# Shaping a minibinder against a GIY-YIG domain protein

The starting design is a helical minibinder of 90 residues that lays its third and fourth helices against a GIY-YIG domain-containing protein from Bacillales. All structures and binding effects described here come from computation, not experiment.

Target sequence: MITVNWYGPYSLDEFDQYEISLRKGIYAIYRVYGGKEKLIYIGKTTRSFYQRMREHKRDWLWNIRGQLQVRVGLLEFVEKQRYSDRKLADVEALLIVTHAPPENTTNAQYYYGREKLRVVSKGKRGEIRRLVSTEVHLEGV

Starting design: QNYAPALEGLSPAARAIAEQTIANIEILAELIDRLEGAGADPDEVKFFRRMLSNTESAVRKAKRYSEDDLETILNAAIDLVAESRRKLAQ

Here is the predicted structure of the unmutated complex.
């Protein structure tokens, strides 16, 4: 089980004012248009959020209508687990498959991680579901 | 400027990381001054000064961060120094 503690939303234009922009983890980009917030992209960075957001602004975000906001997620672990870049990649993959944001370039219909994974999201998670899992969910049983 | 209180009580590994970050803060501050003096884009100078301020604040809070978090902050500082040098070379 991996917990993601979400922070934000931050205006993308002002994100570099926040110390958390130096951190690494999961992020979710939202478009606000006509007063409606919509999740458009989920990604990860193993370097820093500010650097990744600047790359996205340069590469494709400039063409998105509306105001852009970002929420950032820091990974938290139970005592016996440690951070790794692979765990970050697995969390990203599971969140992308589950939420299918429209601007993610791959058609992510299947989680390709090697291990069972449960992601619990807390804090300012926006449209990210509280619990996301690779395990079969038995409804109505 | 005065980071001594933030370094007190850190593990040897955390202290080494924080000290490297401070060294990069000092380098970055000088590079930003040089960029400004060379007539660099004011918006870029403002960006680097905000990121410098963020990095300084993080070091002052070093006791609140794990070693992994401190390493992430150090790597961000290193990347900012590298970017500043590239901009200055233009």
């Amino acid at each position: 089980m991996i917990t993601v503690n979400w922070y934000g939303p931050y205006s993308l234009d002002e994100f570099d004012q926040y110390e958390i922009s130096l951190r690494k983890g999961i992020y979710a980009i939202y478009r606000v248009y006509g007063g409606k917030e919509k999740l458009i992209y989920i990604g990860k960075t193993t370097r820093s959020f500010y650097q990744r957001m600047r790359e996205h602004k340069r590469d494709w975000l400039w063409n998105i209508r509306g105001q852009l906001q970002v929420r950032v997620g820091l990974l938290e672990f139970v005592e016996k687990q440690r951070y790794s870049d692979r765990k970050l990649a697995d969390v990203e993959a599971l969140l992308i498959v589950t939420h299918a944001p429209p601007e993610n370039t791959t058609n992510a219909q299947y989680y390709y991680g090697r291990e069972k994974l449960r992601v619990v999201s807390k804090g300012k998670r926006g449209e990210i579901r509280r619990l996301v899992s690779t395990e079969v969910h038995l409804e109505g049983v | 400027q005065n980071y001594a209180p933030a370094l007190e009580g850190l593990s040897p590994a955390a202290r080494a990381i924080a000290e490297q970050t401070i060294a990069n803060i000092e380098i970055l501050a000088e590079l930003i001054d040089r960029l400004e003096g060379a007539g660099a884009d004011p918006d870029e100078v403002k960006f680097f000064r905000r990121m410098l301020s963020n990095t300084e604040s993080a070091v002052r809070k070093a006791k609140r961060y794990s070693e992994d978090d401190l390493e992430t902050i150090l790597n961000a500082a290193i990347d900012l120094v590298a970017e500043s040098r590239r901009k200055l070379a233009q």

On binder helix 3, Phe47 and Met51 lie against target Asp16 and Tyr50, Arg50 forms a salt bridge with Asp16, and Asn54 hydrogen-bonds to its backbone. Binder Ser57, Ala58, Lys61 and the loop residue Tyr65 gather around target Glu19. On helix 4, Asp68, Asp69, Asp79 and Glu83 pair with target Lys24, Arg23, Arg47 and Arg54, respectively.

Each candidate is made from, and compared with, the best design so far, called the working design.

## 1. L28F, T55R, D68S and I78K

With L28F, T55R, D68S and I78K, the candidate is expected to be a much weaker binder. Ser68 lacks the charge that paired with target Lys24, and Arg55 puts a long, charged side chain where threonine grazed target Leu22. Binder Leu28 and Ile78 had no lasting target contacts. The candidate cannot be placed reliably, so its own contacts are unknown.

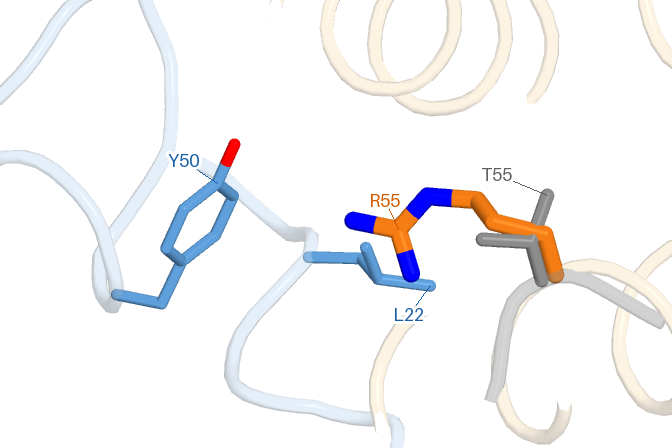
T55R overlaid on the earlier pose near target Leu22 and Tyr50, with the old side chain gray, the new one orange and target residues blue. The close-ups each come from a single predicted structure, whose polar contacts are dashed; a bond that most other predictions lack is treated as absent in the text.

## 2. N54D and Y65S

N54D and Y65S are expected to give a far weaker binder, with no dependable placement. Aspartate cannot donate a hydrogen bond as binder Asn54 can, and may be repelled by target Asp16 and Glu19. Serine is probably too short to replace Tyr65 against target Glu19 and Arg23.

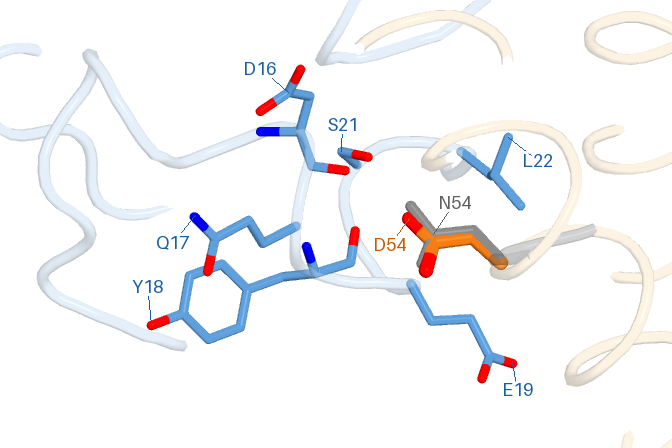
N54D overlaid on the earlier pose, near target Asp16, Glu19 and Leu22.

## 3. D79Y and L80K

A much weaker binder is expected from D79Y with L80K. The first removes the acid paired with target Arg47, and the second puts a charge where leucine rested against target Tyr50. Either could hurt, and no trustworthy bound structure emerges to separate them.

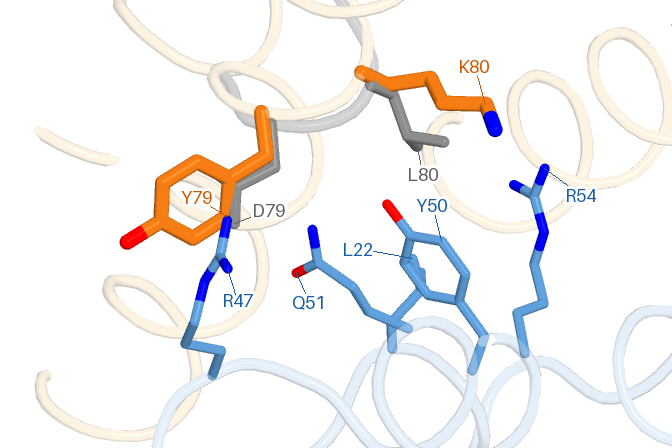
D79Y and L80K superimposed on the earlier pose, with target Arg47 and Tyr50.

## 4. T55R and S66G

Pairing T55R with S66G is expected to make a far weaker binder, whose position is uncertain. Binder Ser66 had no stable target contact, though glycine could loosen its loop. T55R recurs from candidate 1, suggesting that arginine fits poorly beside hydrophobic target Leu22, but neither candidate isolates it.

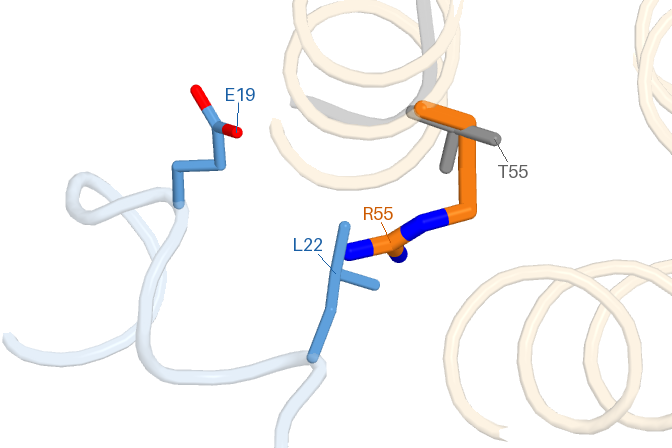
T55R set onto the earlier pose beside target Glu19 and Leu22.

## 5. R50K and E83D

The candidate carrying R50K and E83D is expected to be a weaker binder. Both edits keep the charge but shorten side chains that formed salt bridges, with target Asp16 and Arg54 respectively. Reach may therefore matter, although the new geometry is unresolved.

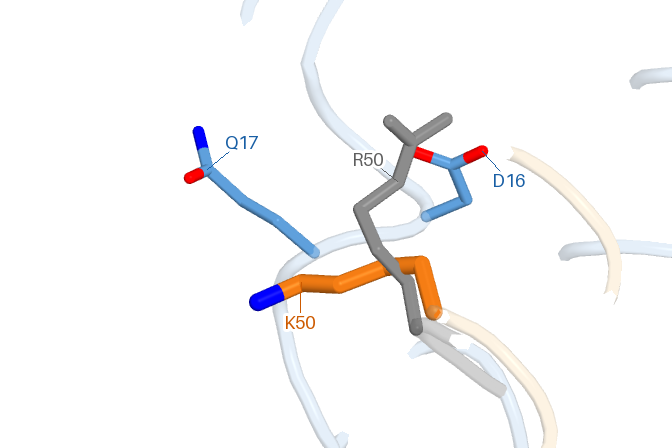
R50K beside target Asp16 and Gln17.

## 6. E44D and E83A

E44D with E83A gives what is expected to be a weaker binder, without a reliable bound arrangement. Binder Glu44 has no persistent partner in the working design, whereas Glu83 pairs with target Arg54. Alanine cannot make that salt bridge, which is the likelier explanation.

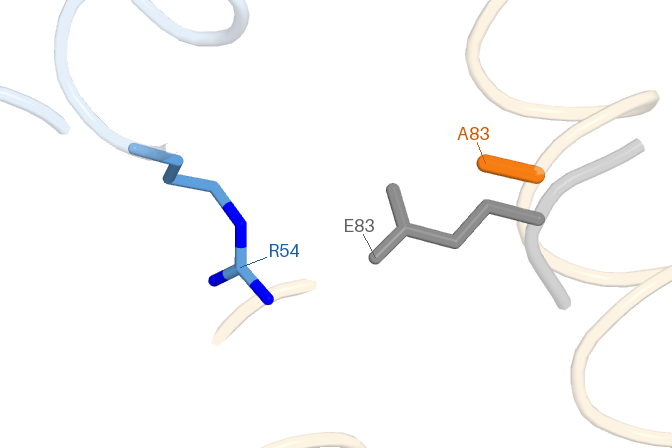
E83A beside target Arg54.

## 7. K61H and L80V

After K61H and L80V, the design is expected to be a much weaker binder. Histidine, shorter and mostly neutral, is a poor substitute for the lysine paired with target Glu19. Valine reaches less far toward target Tyr50 than leucine and favors helices less. These are inferences, since the new complex is poorly defined.

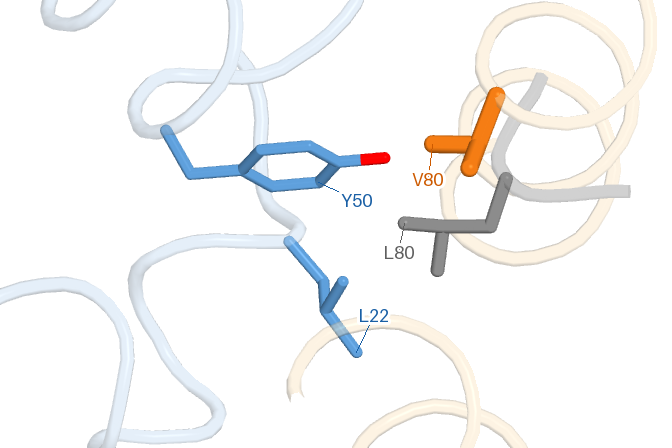
L80V near target Leu22 and Tyr50.

## 8. F47W and A58Y

F47W and A58Y together are expected to yield a far weaker binder. Binder Phe47 nestles among target Asp16, Tyr50 and Arg54, while Ala58 sits against Glu19. Larger rings may crowd these sites, though no credible placement is available to show it.

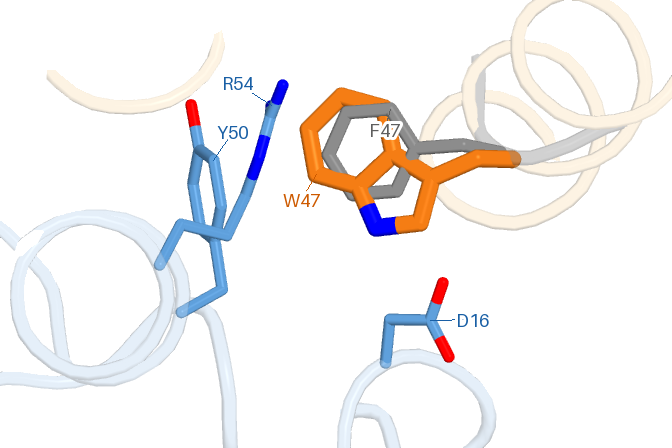
F47W overlaid on the earlier pose among target Asp16, Tyr50 and Arg54.

## 9. L28F, N54R and T55F

The expectation for L28F, N54R and T55F is a much weaker binder, with no settled position on the target. Binder residue 28 lay outside the interface. The other edits add bulk near target Leu22 and replace the amide bonded to the Asp16 backbone, plausibly spoiling a close fit. The starting design remains the working design.

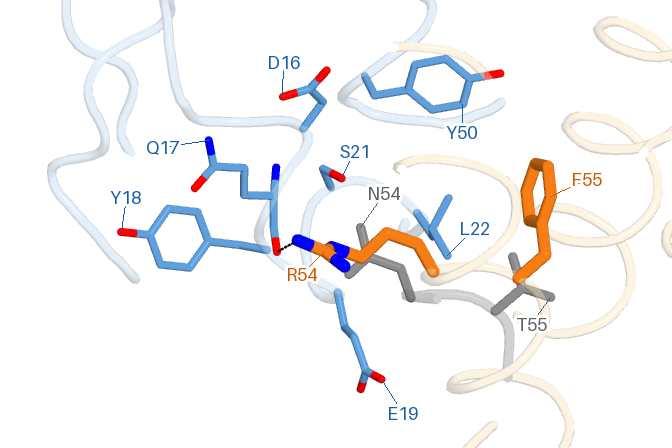
N54R and T55F near target Asp16, Glu19, Leu22 and Tyr50.

## 10. M51Q, T55V, T72E and I78K

With M51Q, T55V, T72E and I78K, the candidate is expected to be a stronger binder. Binder Gln51 gives up methionine's contact with target Leu22, stays against Tyr50 and hydrogen-bonds to the Asp16 backbone. Val55 rests on target Leu22, which threonine only grazed, and binder Ile73 joins it. Where Thr72 simply touched target Arg23 and Lys24, Glu72 forms a salt bridge with the former and a hydrogen bond to the latter's backbone. Lys78, like isoleucine, has no regular partner.

Binder Tyr65 loses its contact with target Arg23, and Asp68 its bridge to Lys24, but better hydrophobic cover and new polar bonds plausibly outweigh this. All four edits carry forward and share the credit.

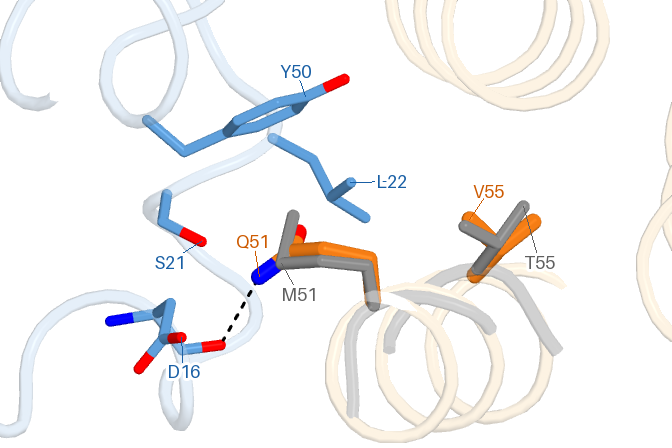
M51Q and T55V with target Asp16, Ser21, Leu22 and Tyr50.

## 11. N54Y and E72D

N54Y plus E72D is expected to produce a far weaker binder, which cannot be positioned with confidence. In the working design, Asn54 bonds to the backbone of target Asp16, Tyr18 and Glu19, an arrangement that bulky tyrosine is unlikely to copy. Asp72 may also fall short of target Arg23 and Lys24.

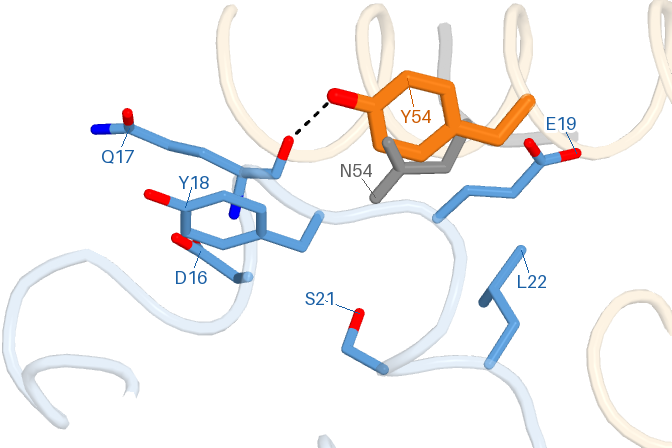
N54Y beside target Asp16, Tyr18 and Glu19.

## 12. F47R, Q51W, S57Y and E72Y

A much weaker binder is expected from F47R, Q51W, S57Y and E72Y. Binder Arg47 would bring positive charge near target Arg54. The other edits substitute large rings for side chains that bonded to target Asp16, Glu19, Arg23 and Lys24. Repulsion and crowding are both plausible, but the new contacts are undetermined.

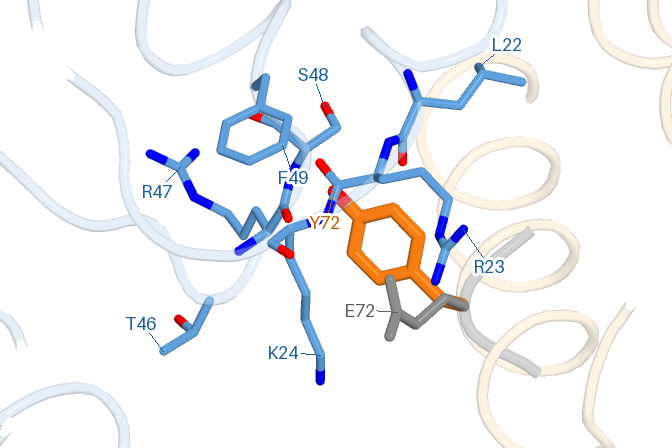
E72Y superimposed on the earlier pose near target Arg23 and Lys24.

## 13. E56Q and D69E

E56Q and D69E are expected to make a stronger binder, and both enter the working design. Binder Glu69 keeps aspartate's packing and salt bridge with target Arg23, while position 56 has no lasting contact before or after. The longer acid may pair more comfortably, but the contacts do not explain the gain.

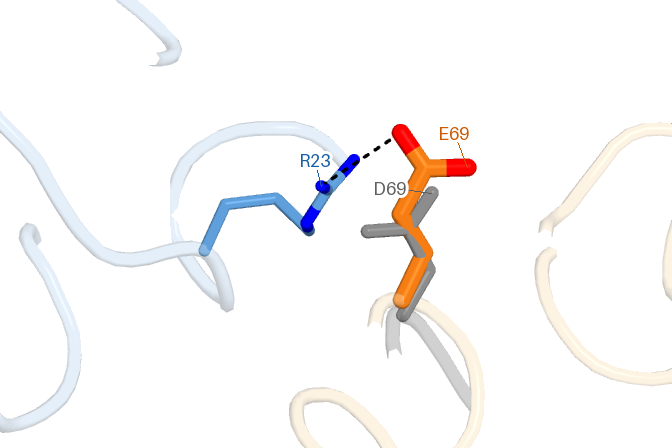
D69E beside target Arg23.

## 14. F47L, E69Q, D79M and L80P

The combination of F47L, E69Q, D79M and L80P is expected to be a far weaker binder, with no clear bound orientation. It removes the ring lying against target Asp16, Tyr50 and Arg54, along with a charge facing Arg23. Pro80 replaces a leucine touching target Tyr50 and may distort helix 4. Binder Asp79 by now only skims the target, so its loss may matter less.

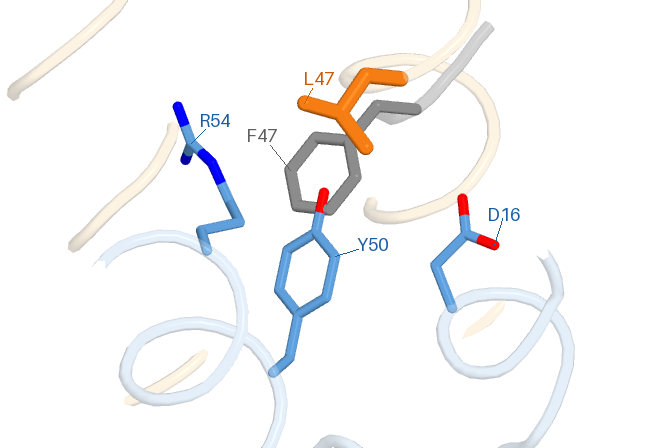
F47L among target Asp16, Tyr50 and Arg54.

## 15. S53K and S84A

From S53K and S84A comes what is expected to be a stronger binder, and both are kept. Neither position engages the target steadily before or after, though binder Arg50 gains packing against target Asp16. Lysine and alanine favor helices more than serine does, so the benefit may be indirect.

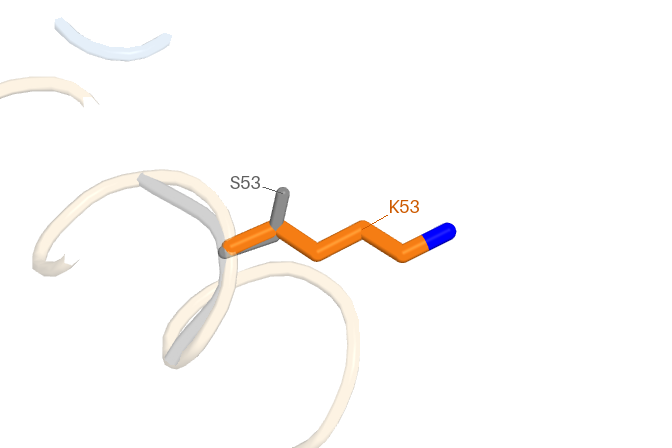
S53K, with no target residue near enough to draw.

## 16. E44K and D68N

With E44K and D68N, the design is expected to be a weaker binder. In the working design, Glu44 now pairs with target Arg54 and Asp68 with target Arg82. Neither replacement holds a contact, and binder Arg50 loses its packing against Asp16. The lost salt bridges probably explain the decline.

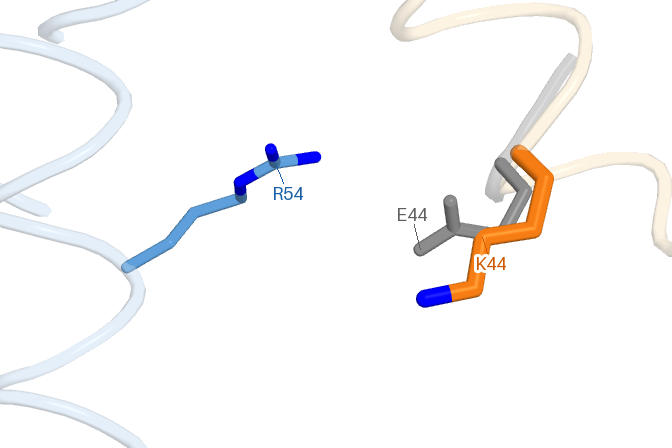
E44K near target Arg54.

## 17. R50P and D79S

R50P with D79S is expected to be about as strong a binder as the working design, which stays unchanged. Binder Pro50 still touches target Gln17 but loses arginine's bridge to Asp16. Possibly in compensation, binder Gln51 settles against Asp16, bonding to its side chain instead of its backbone, and Asn54 gains contact with target Tyr18. Ser79, like aspartate, only brushes target Tyr50 and Gln51.

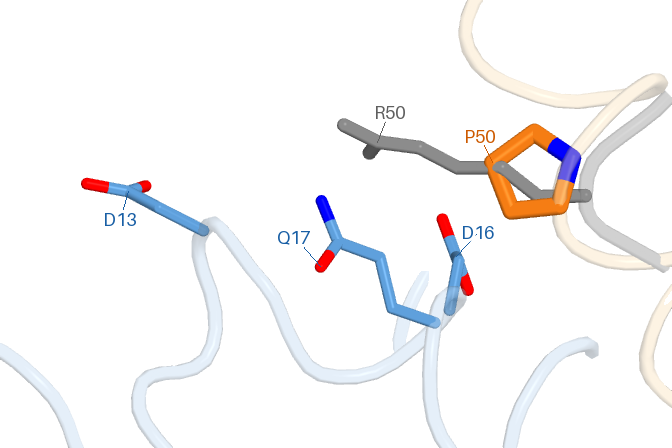
R50P near target Asp13, Asp16 and Gln17.

## 18. D33E, D79S and R86E

A stronger binder is expected from D33E, D79S and R86E, and all three carry forward. Binder positions 33 and 86 remain without steady partners, and contact at 79 stays marginal. Elsewhere, binder Glu83 gains a hydrogen bond to target Tyr50, Asn54 meets Tyr18, and binder Gln51 trades its bond to the Asp16 backbone for packing against that residue. The helices may seat better, but no single edit can be credited.

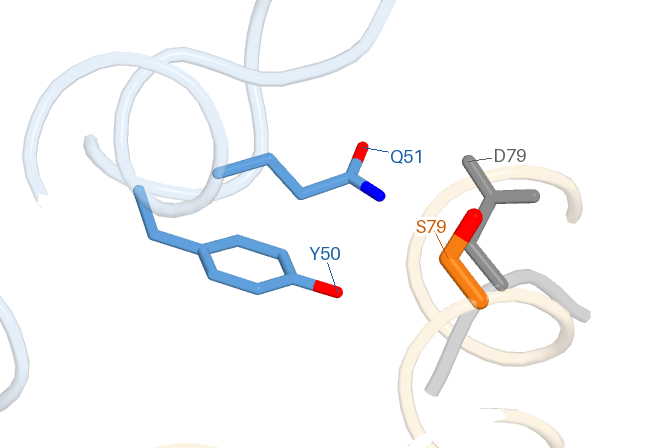
D79S beside target Tyr50 and Gln51.

## 19. E69P and E83Q

E69P and E83Q are expected to give a much weaker binder. Binder Pro69 still touches target Arg23, and Gln83 hydrogen-bonds to Tyr50 and Arg54, but both salt bridges vanish. Binder Asn54 also loses its packing against target Tyr18, while Ser79 gains a bond to target Gln51. Neutral contacts apparently cannot replace the charge pairs, though proline may also alter the backbone.

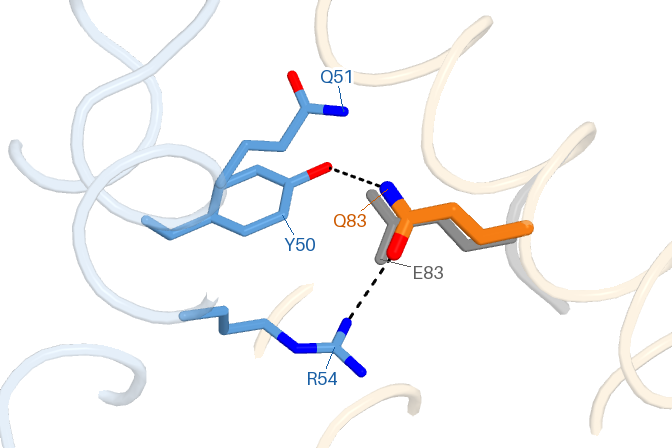
E83Q with target Tyr50, Gln51 and Arg54.

## The final design and what the target wants

Candidate 18 is the best overall and is expected to be a far stronger binder than the start. It carries D33E, M51Q, S53K, T55V, E56Q, D69E, T72E, I78K, D79S, S84A and R86E.

Final design: QNYAPALEGLSPAARAIAEQTIANIEILAELIERLEGAGADPDEVKFFRRQLKNVQSAVRKAKRYSEDELEEILNAAKSLVAEAREKLAQ

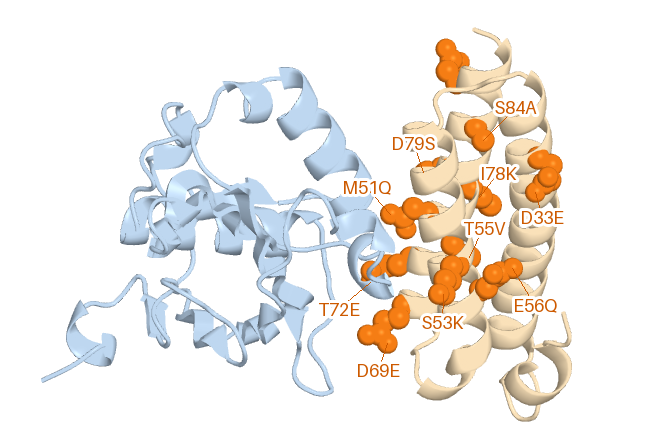
The final complex, with the target pale blue, the binder pale orange and side chains that differ from the start as orange spheres.

Because the edits come in groups, preferences at single positions are inferred. On helix 3, the predictions favor Phe47 and Gln51 against target Asp16 and Tyr50, and a compact amide, Asn54, along the target backbone from Asp16 to Glu19. Target Glu19 is well served by the donors Ser57 and Tyr65, positive Lys61 and small Ala58. Modest hydrophobic side chains supply further cover: binder Val55, Ile73 and Ala76 over target Leu22, and Leu80 over Tyr50.

Around this center, the predictions favor glutamates, with binder Glu69 and Glu72 facing target Arg23, and Glu44 and Glu83 facing Arg54. Binder positions 50 and 79 appear more tolerant. The predictions disfavor candidates that neutralize or reverse those glutamates, replace Phe47, Asn54 or Leu80, or put bulky side chains at positions 55, 57 and 58.